# Mutational analysis of a nanobody designed against HisIE

The target was the bacterial histidine biosynthesis bifunctional protein HisIE.

Target sequence: MTTENKIASDIKLDFSKLNGLVPAVLQHAETKEVLMVGFMDEEAWEQTVETGLVTLFRRTLGRVQVKGEEDGKFVNVRRIVVDCDVDTVLLEVVPESPVCHYGYQSCFIKEILPKK

Starting nanobody, numbered sequentially along the chain: EVQLLESGGGEVQPGGSLRLSCAASGFTSKNYIMSWYRQAPGKQREWVSTIPNPRYTYYAESVKGRFTISRDNAKNTLYLQMSSLRAEDTAVYYCAKKDLDLFLGTPDGEEKEYWGQGTLVTVKP

All structures and binding outcomes described here were computational predictions, not measurements.

## 1. Y58R+L100G

In the binder's CDR2, Tyr58 hydrogen-bonded to target Gln47 and lay against Val66 and Phe74, while Leu100 in CDR3 rested on target Asn76. Replacing them with arginine and glycine was predicted to diminish binding sharply. The variant could not be placed reliably on the target and was discarded. Lost packing was a plausible cause, although neither mutation could be singled out.

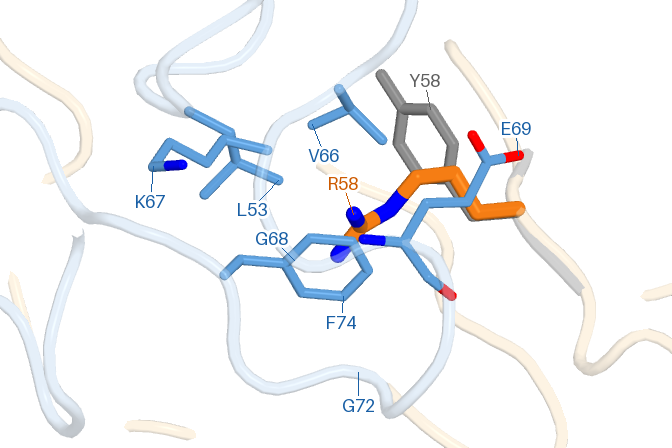
Y58R, overlaid on the earlier pose near target Val66, Glu69 and Phe74, with the old side chain gray, the new one orange and target residues blue. These views use one predicted model apiece and draw its polar contacts as dashes; the description keeps to bonds found in a majority of the models.

## 2. T50M

Thr50 in CDR2, which contacted target Phe74, became methionine. This variant underperformed the starting design in silico. No dependable binding pose emerged, perhaps because the longer side chain did not fit beside the aromatic ring.

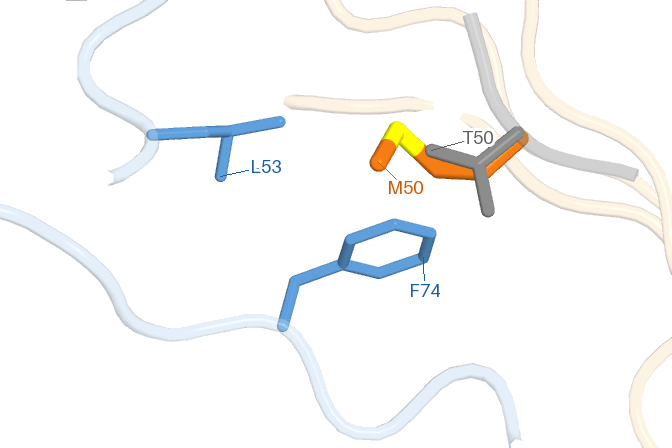
T50M beside target Leu53 and Phe74.

## 3. L100R+F103G

Two CDR3 residues changed: Leu100, which lay against target Asn76, and Phe103, whose backbone hydrogen-bonded to that of target Arg78. The pair was predicted to boost binding and was carried forward. Arg100 only grazed target Leu53 and Asn76, and Gly103 lightly touched Arg78 and Arg79. These faint contacts did not explain the gain or reveal which mutation supplied it.

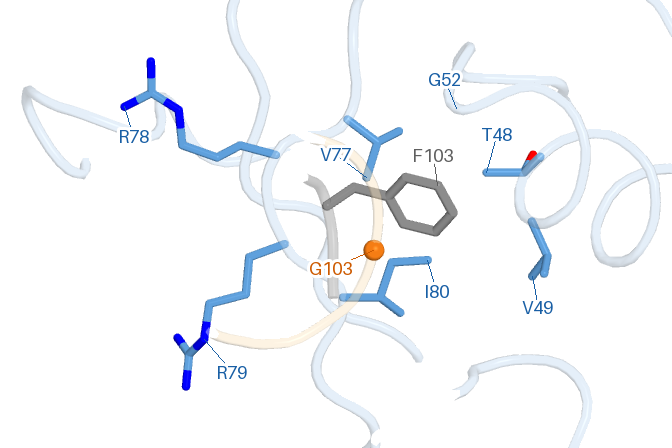
F103G near target Val77, Arg78, Arg79 and Ile80.

## 4. K98P+R100G

Proline replaced Lys98, the CDR3 salt-bridge partner of target Glu96, and glycine replaced Arg100, which brushed target Leu53 and Asn76. In silico, the variant underperformed the best design so far by a wide margin. Its placement was uncertain. Loss of the salt bridge, loss of the arginine or an altered loop shape could each have contributed.

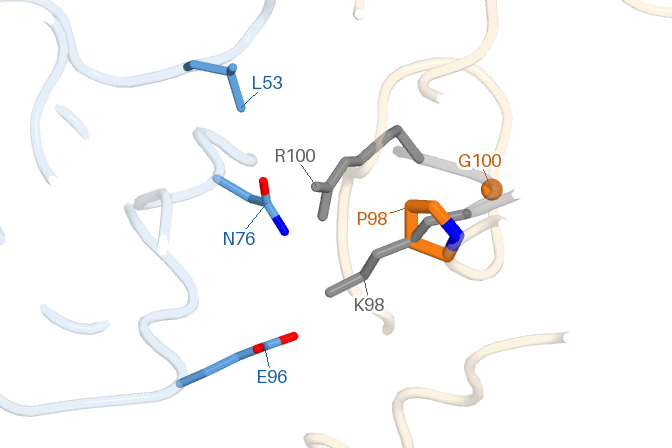
K98P+R100G with target Leu53, Asn76 and Glu96.

## 5. L102G

Leu102 in CDR3 made only marginal contact with target Gly52 and Val77. Glycine here was predicted to diminish binding, so leucine stayed. Gly102 had no persistent target contact, and the binder shifted. With glycine already at position 103, a second one may have left the loop too flexible.

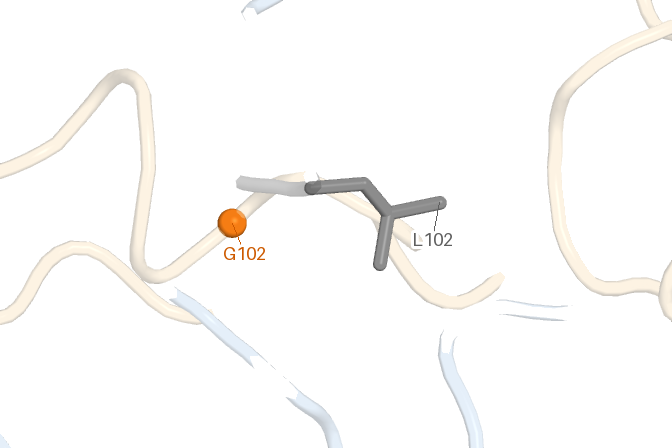
L102G, with the old binder overlaid on the new pose and no target residue near enough to draw.

## 6. D101S

Serine replaced Asp101, a CDR3 residue in light contact with target Val77 and Arg78. The variant outperformed variant 3 in silico and became the best design so far. Ser101 touched the same residues just as lightly, but binder Glu113 no longer sat close to target Glu96. A small loop adjustment that eased this repulsion may have accounted for the gain.

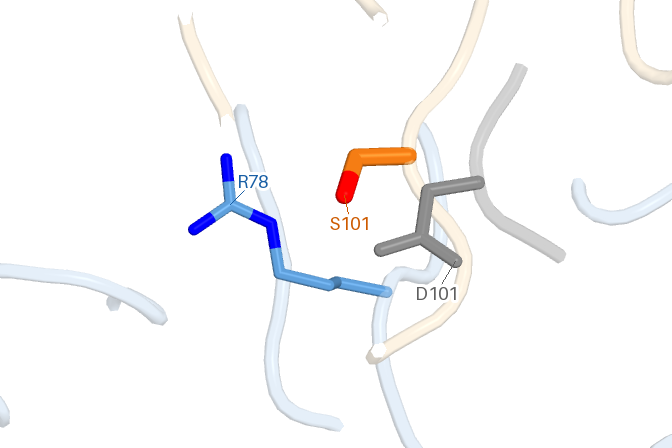
D101S beside target Arg78.

## 7. L102I+G103F

Binder Leu102 skimmed target Val77 and Arg78, while Gly103 shared a backbone hydrogen bond with Arg78. Substituting isoleucine and phenylalanine left predicted binding essentially unchanged, and the pair was not kept. Ile102 remained peripheral, Phe103 only grazed target Lys6 and Arg78, and binder Arg100 lost its packing against Asn76. The new ring apparently found nowhere to bury itself.

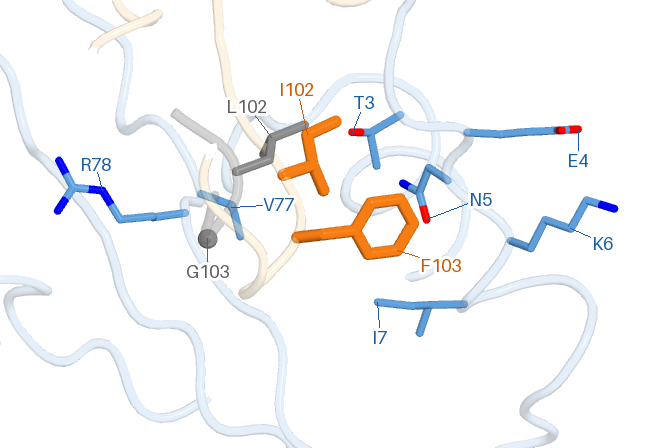
L102I+G103F near target Lys6, Val77 and Arg78.

## 8. K98R+E111D

These charge-preserving mutations involved two CDR3 salt bridges, from Lys98 to target Glu96 and from Glu111 to target Arg78. Together they were predicted to diminish binding. Arg98 kept its bridge, but Asp111 made no lasting contact, probably because it was too short. Binder Glu113 again approached Glu96, and both the packing of Arg100 against target Asn76 and the Gly103 backbone bond disappeared. The effect could not be divided between the mutations.

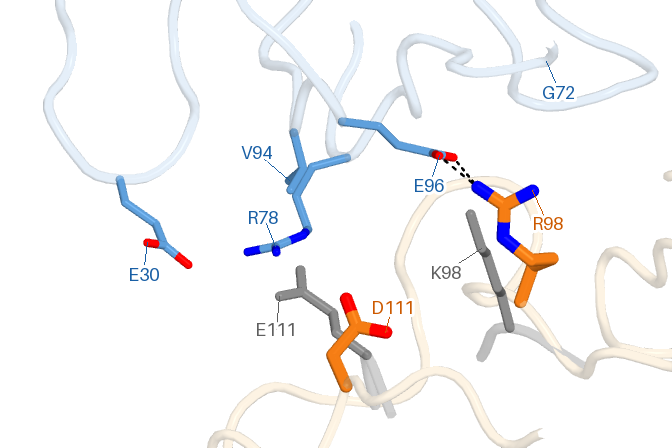
K98R+E111D with target residues including Arg78 and Glu96.

## 9. Y56G+S101R

Tyr56 in CDR2 lay across Gln47, Glu50 and Thr51 of a target helix and hydrogen-bonded to Glu50, whereas binder Ser101 lightly touched target Val77 and Arg78. The double mutant underperformed severely in silico. Gly56 made no stable contact, and Arg101 placed a positive charge beside Arg78. The binder shifted, gaining some packing through Pro54 and Tyr58 but losing the contacts of Pro52 with target Thr51, Asn53 with the Glu50 backbone and Lys64 with Glu69. Both the missing ring and charge repulsion were plausible causes.

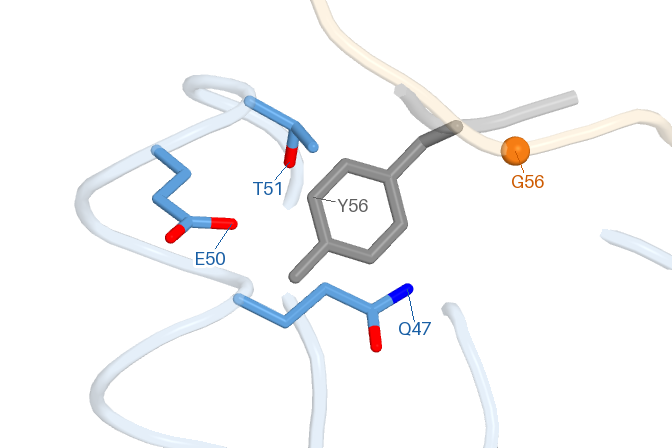
Y56G facing target Gln47, Glu50 and Thr51.

## 10. K98R

Binder Lys98, paired with target Glu96, was now changed to arginine alone. The mutation was predicted to diminish binding. The salt bridge survived, but the pose moved and framework Lys64 lost its bridge to target Glu69. Charge alone therefore seemed insufficient, with the bulkier arginine perhaps requiring a different geometry.

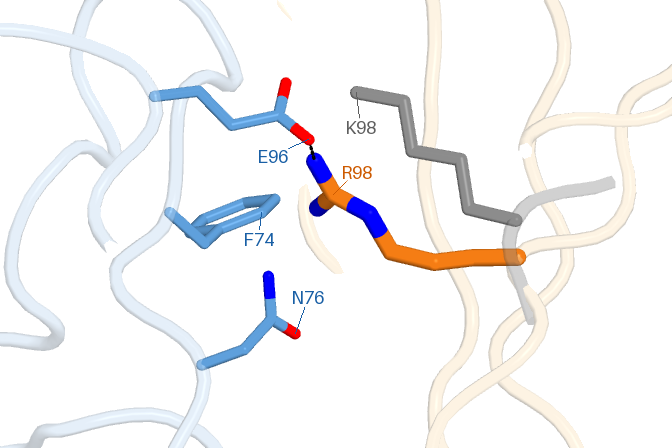
K98R near target Phe74, Asn76 and Glu96.

## 11. R100F

In the best design so far, Arg100 hydrogen-bonded to the backbone of target Thr51 and rested against Asn76. With phenylalanine in its place, the binder underperformed markedly in silico. The ring met target Gly52 but could not supply the hydrogen bond, which probably contributed to the decline. Binder Glu113 also moved near target Glu96, and the bridge from Lys64 to target Glu69 broke.

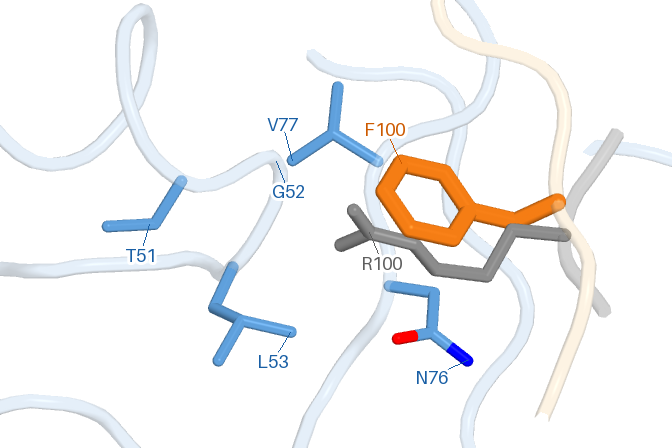
R100F among target Thr51, Gly52, Leu53 and Asn76.

## 12. Y59D

Tyr59 in CDR2, which scarcely reached target Glu69, became aspartate. This was predicted to diminish binding greatly. Asp59 had no consistent target contact, and binder Arg100 lost its hydrogen bond to Thr51. A negative charge facing the target's acidic loop may have been unfavorable, but the local contacts did not explain so large an effect.

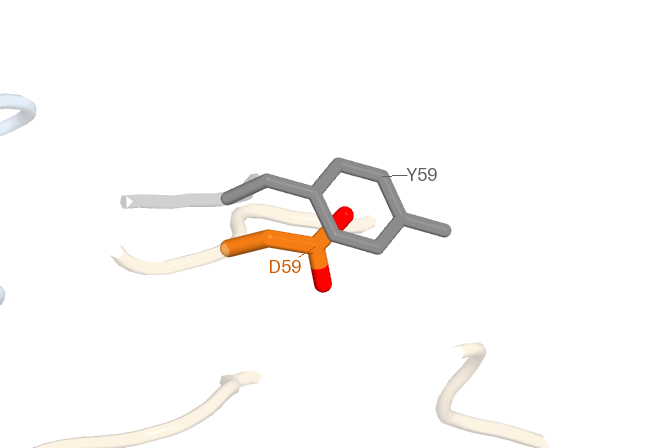
Y59D, with no target residue close enough to be shown.

## 13. L102G+G103F

Glycine replaced binder Leu102, loosely touching target Val77 and Arg78, and phenylalanine replaced Gly103, backbone-bonded to Arg78. This combination outperformed variant 6 in silico and was carried forward. Phe103 now nestled against target Val49, Val77 and Ile80 and formed backbone hydrogen bonds with Val77 and Arg78. Binder Leu104 also settled onto target Thr51 and Gly52.

Gly102 had been unfavorable beside Gly103, and Phe103 had brought no gain alongside Ile102. The positions thus appeared coupled: glycine's backbone freedom may have paid off only when it let a neighboring ring reach the hydrophobic patch.

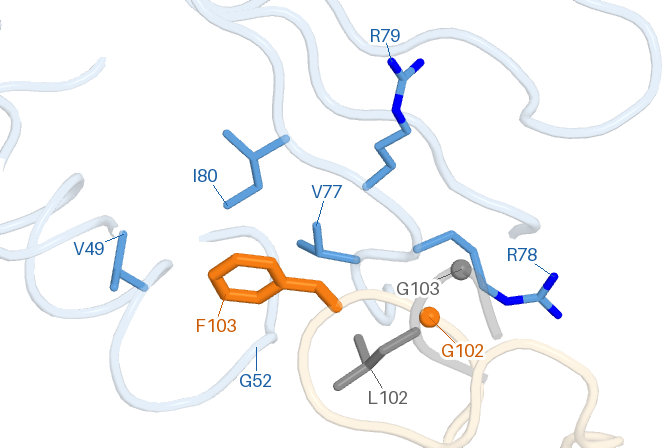
L102G+G103F near target Val49, Val77, Arg78 and Ile80, with the old binder overlaid on the new pose.

## 14. P52L+F103D

Pro52 in CDR2 sat against target Thr51 and Leu53, while binder Phe103 occupied the patch formed by Val49, Val77 and Ile80. Mutating both was predicted to diminish binding drastically. No trustworthy pose was obtained. Placing aspartate against nonpolar side chains would probably be costly, though losing the proline might also have disturbed CDR2.

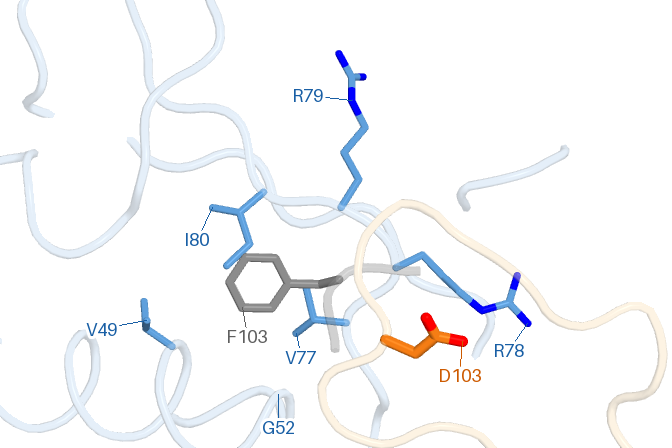
F103D, overlaid on the earlier pose beside target Val49, Val77 and Ile80.

## 15. K98H

Histidine replaced binder Lys98, still salt-bridged to target Glu96. In silico, the variant heavily underperformed the best design so far. His98 held no steady contact, binder Glu113 approached Glu96, and Phe103 left its hydrophobic patch for target Gly52. Being shorter and mostly uncharged, histidine probably could not maintain a bridge that helped position CDR3.

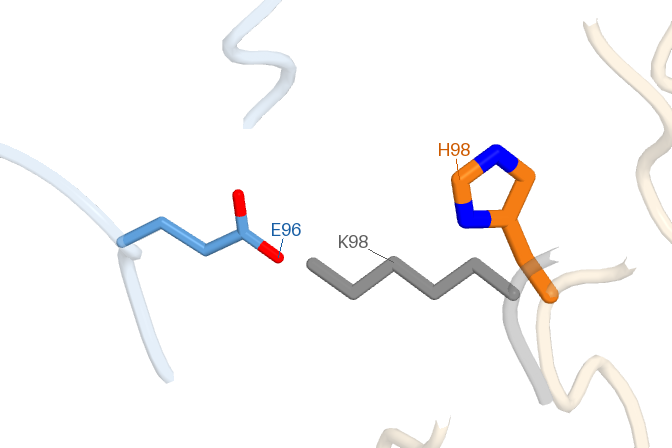
K98H with target Glu96.

## The best design and what the target favored

Variant 13 was the best overall and far outperformed the starting design in silico. Its net mutations were L100R+D101S+L102G, since Phe103 had been removed and later restored.

Final sequence: EVQLLESGGGEVQPGGSLRLSCAASGFTSKNYIMSWYRQAPGKQREWVSTIPNPRYTYYAESVKGRFTISRDNAKNTLYLQMSSLRAEDTAVYYCAKKDRSGFLGTPDGEEKEYWGQGTLVTVKP

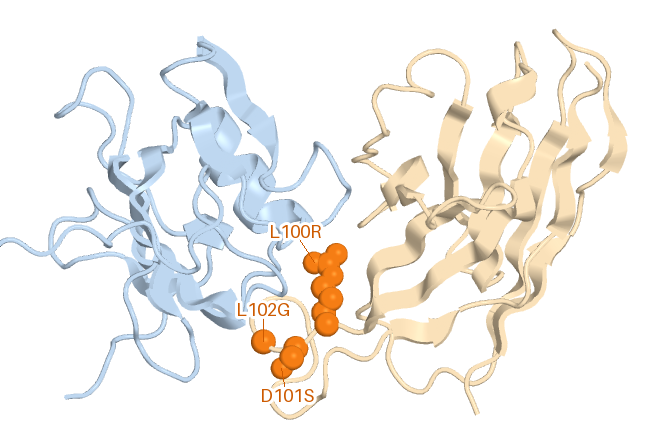
The whole final complex, with the target pale blue, the binder pale orange and side chains that differ from the start as orange spheres.

In this confidently modelled interface, CDR2 and the framework supplied much of the packing. Binder Trp47, Thr50 and Tyr58 gathered around target Phe74, while Pro52 and Tyr56 covered Thr51 and its neighbors, and Asn53 and Arg55 engaged target Glu50. The predictions favored keeping a compact residue at 50 and tyrosine at 59. They also supported Pro52, Tyr56 and Tyr58, although these were changed only in double mutants.

In CDR3, the predictions favored lysine at 98 for target Glu96, arginine at 100 for the Thr51 backbone, and a small, neutral serine at 101. They further favored glycine at 102 together with phenylalanine at 103, whose ring covered target Val49, Val77 and Ile80 while its backbone paired with the target's. Glutamate at 111 appeared to provide the reach needed for target Arg78.

Single mutations argued against methionine at 50, aspartate at 59, arginine or histidine at 98, phenylalanine at 100 and adjacent glycines at 102 and 103. More tentatively, the predictions disfavored a charge in the hydrophobic patch and like charges beside target Arg78 or Glu96, although the best design still carried Glu111 near the latter.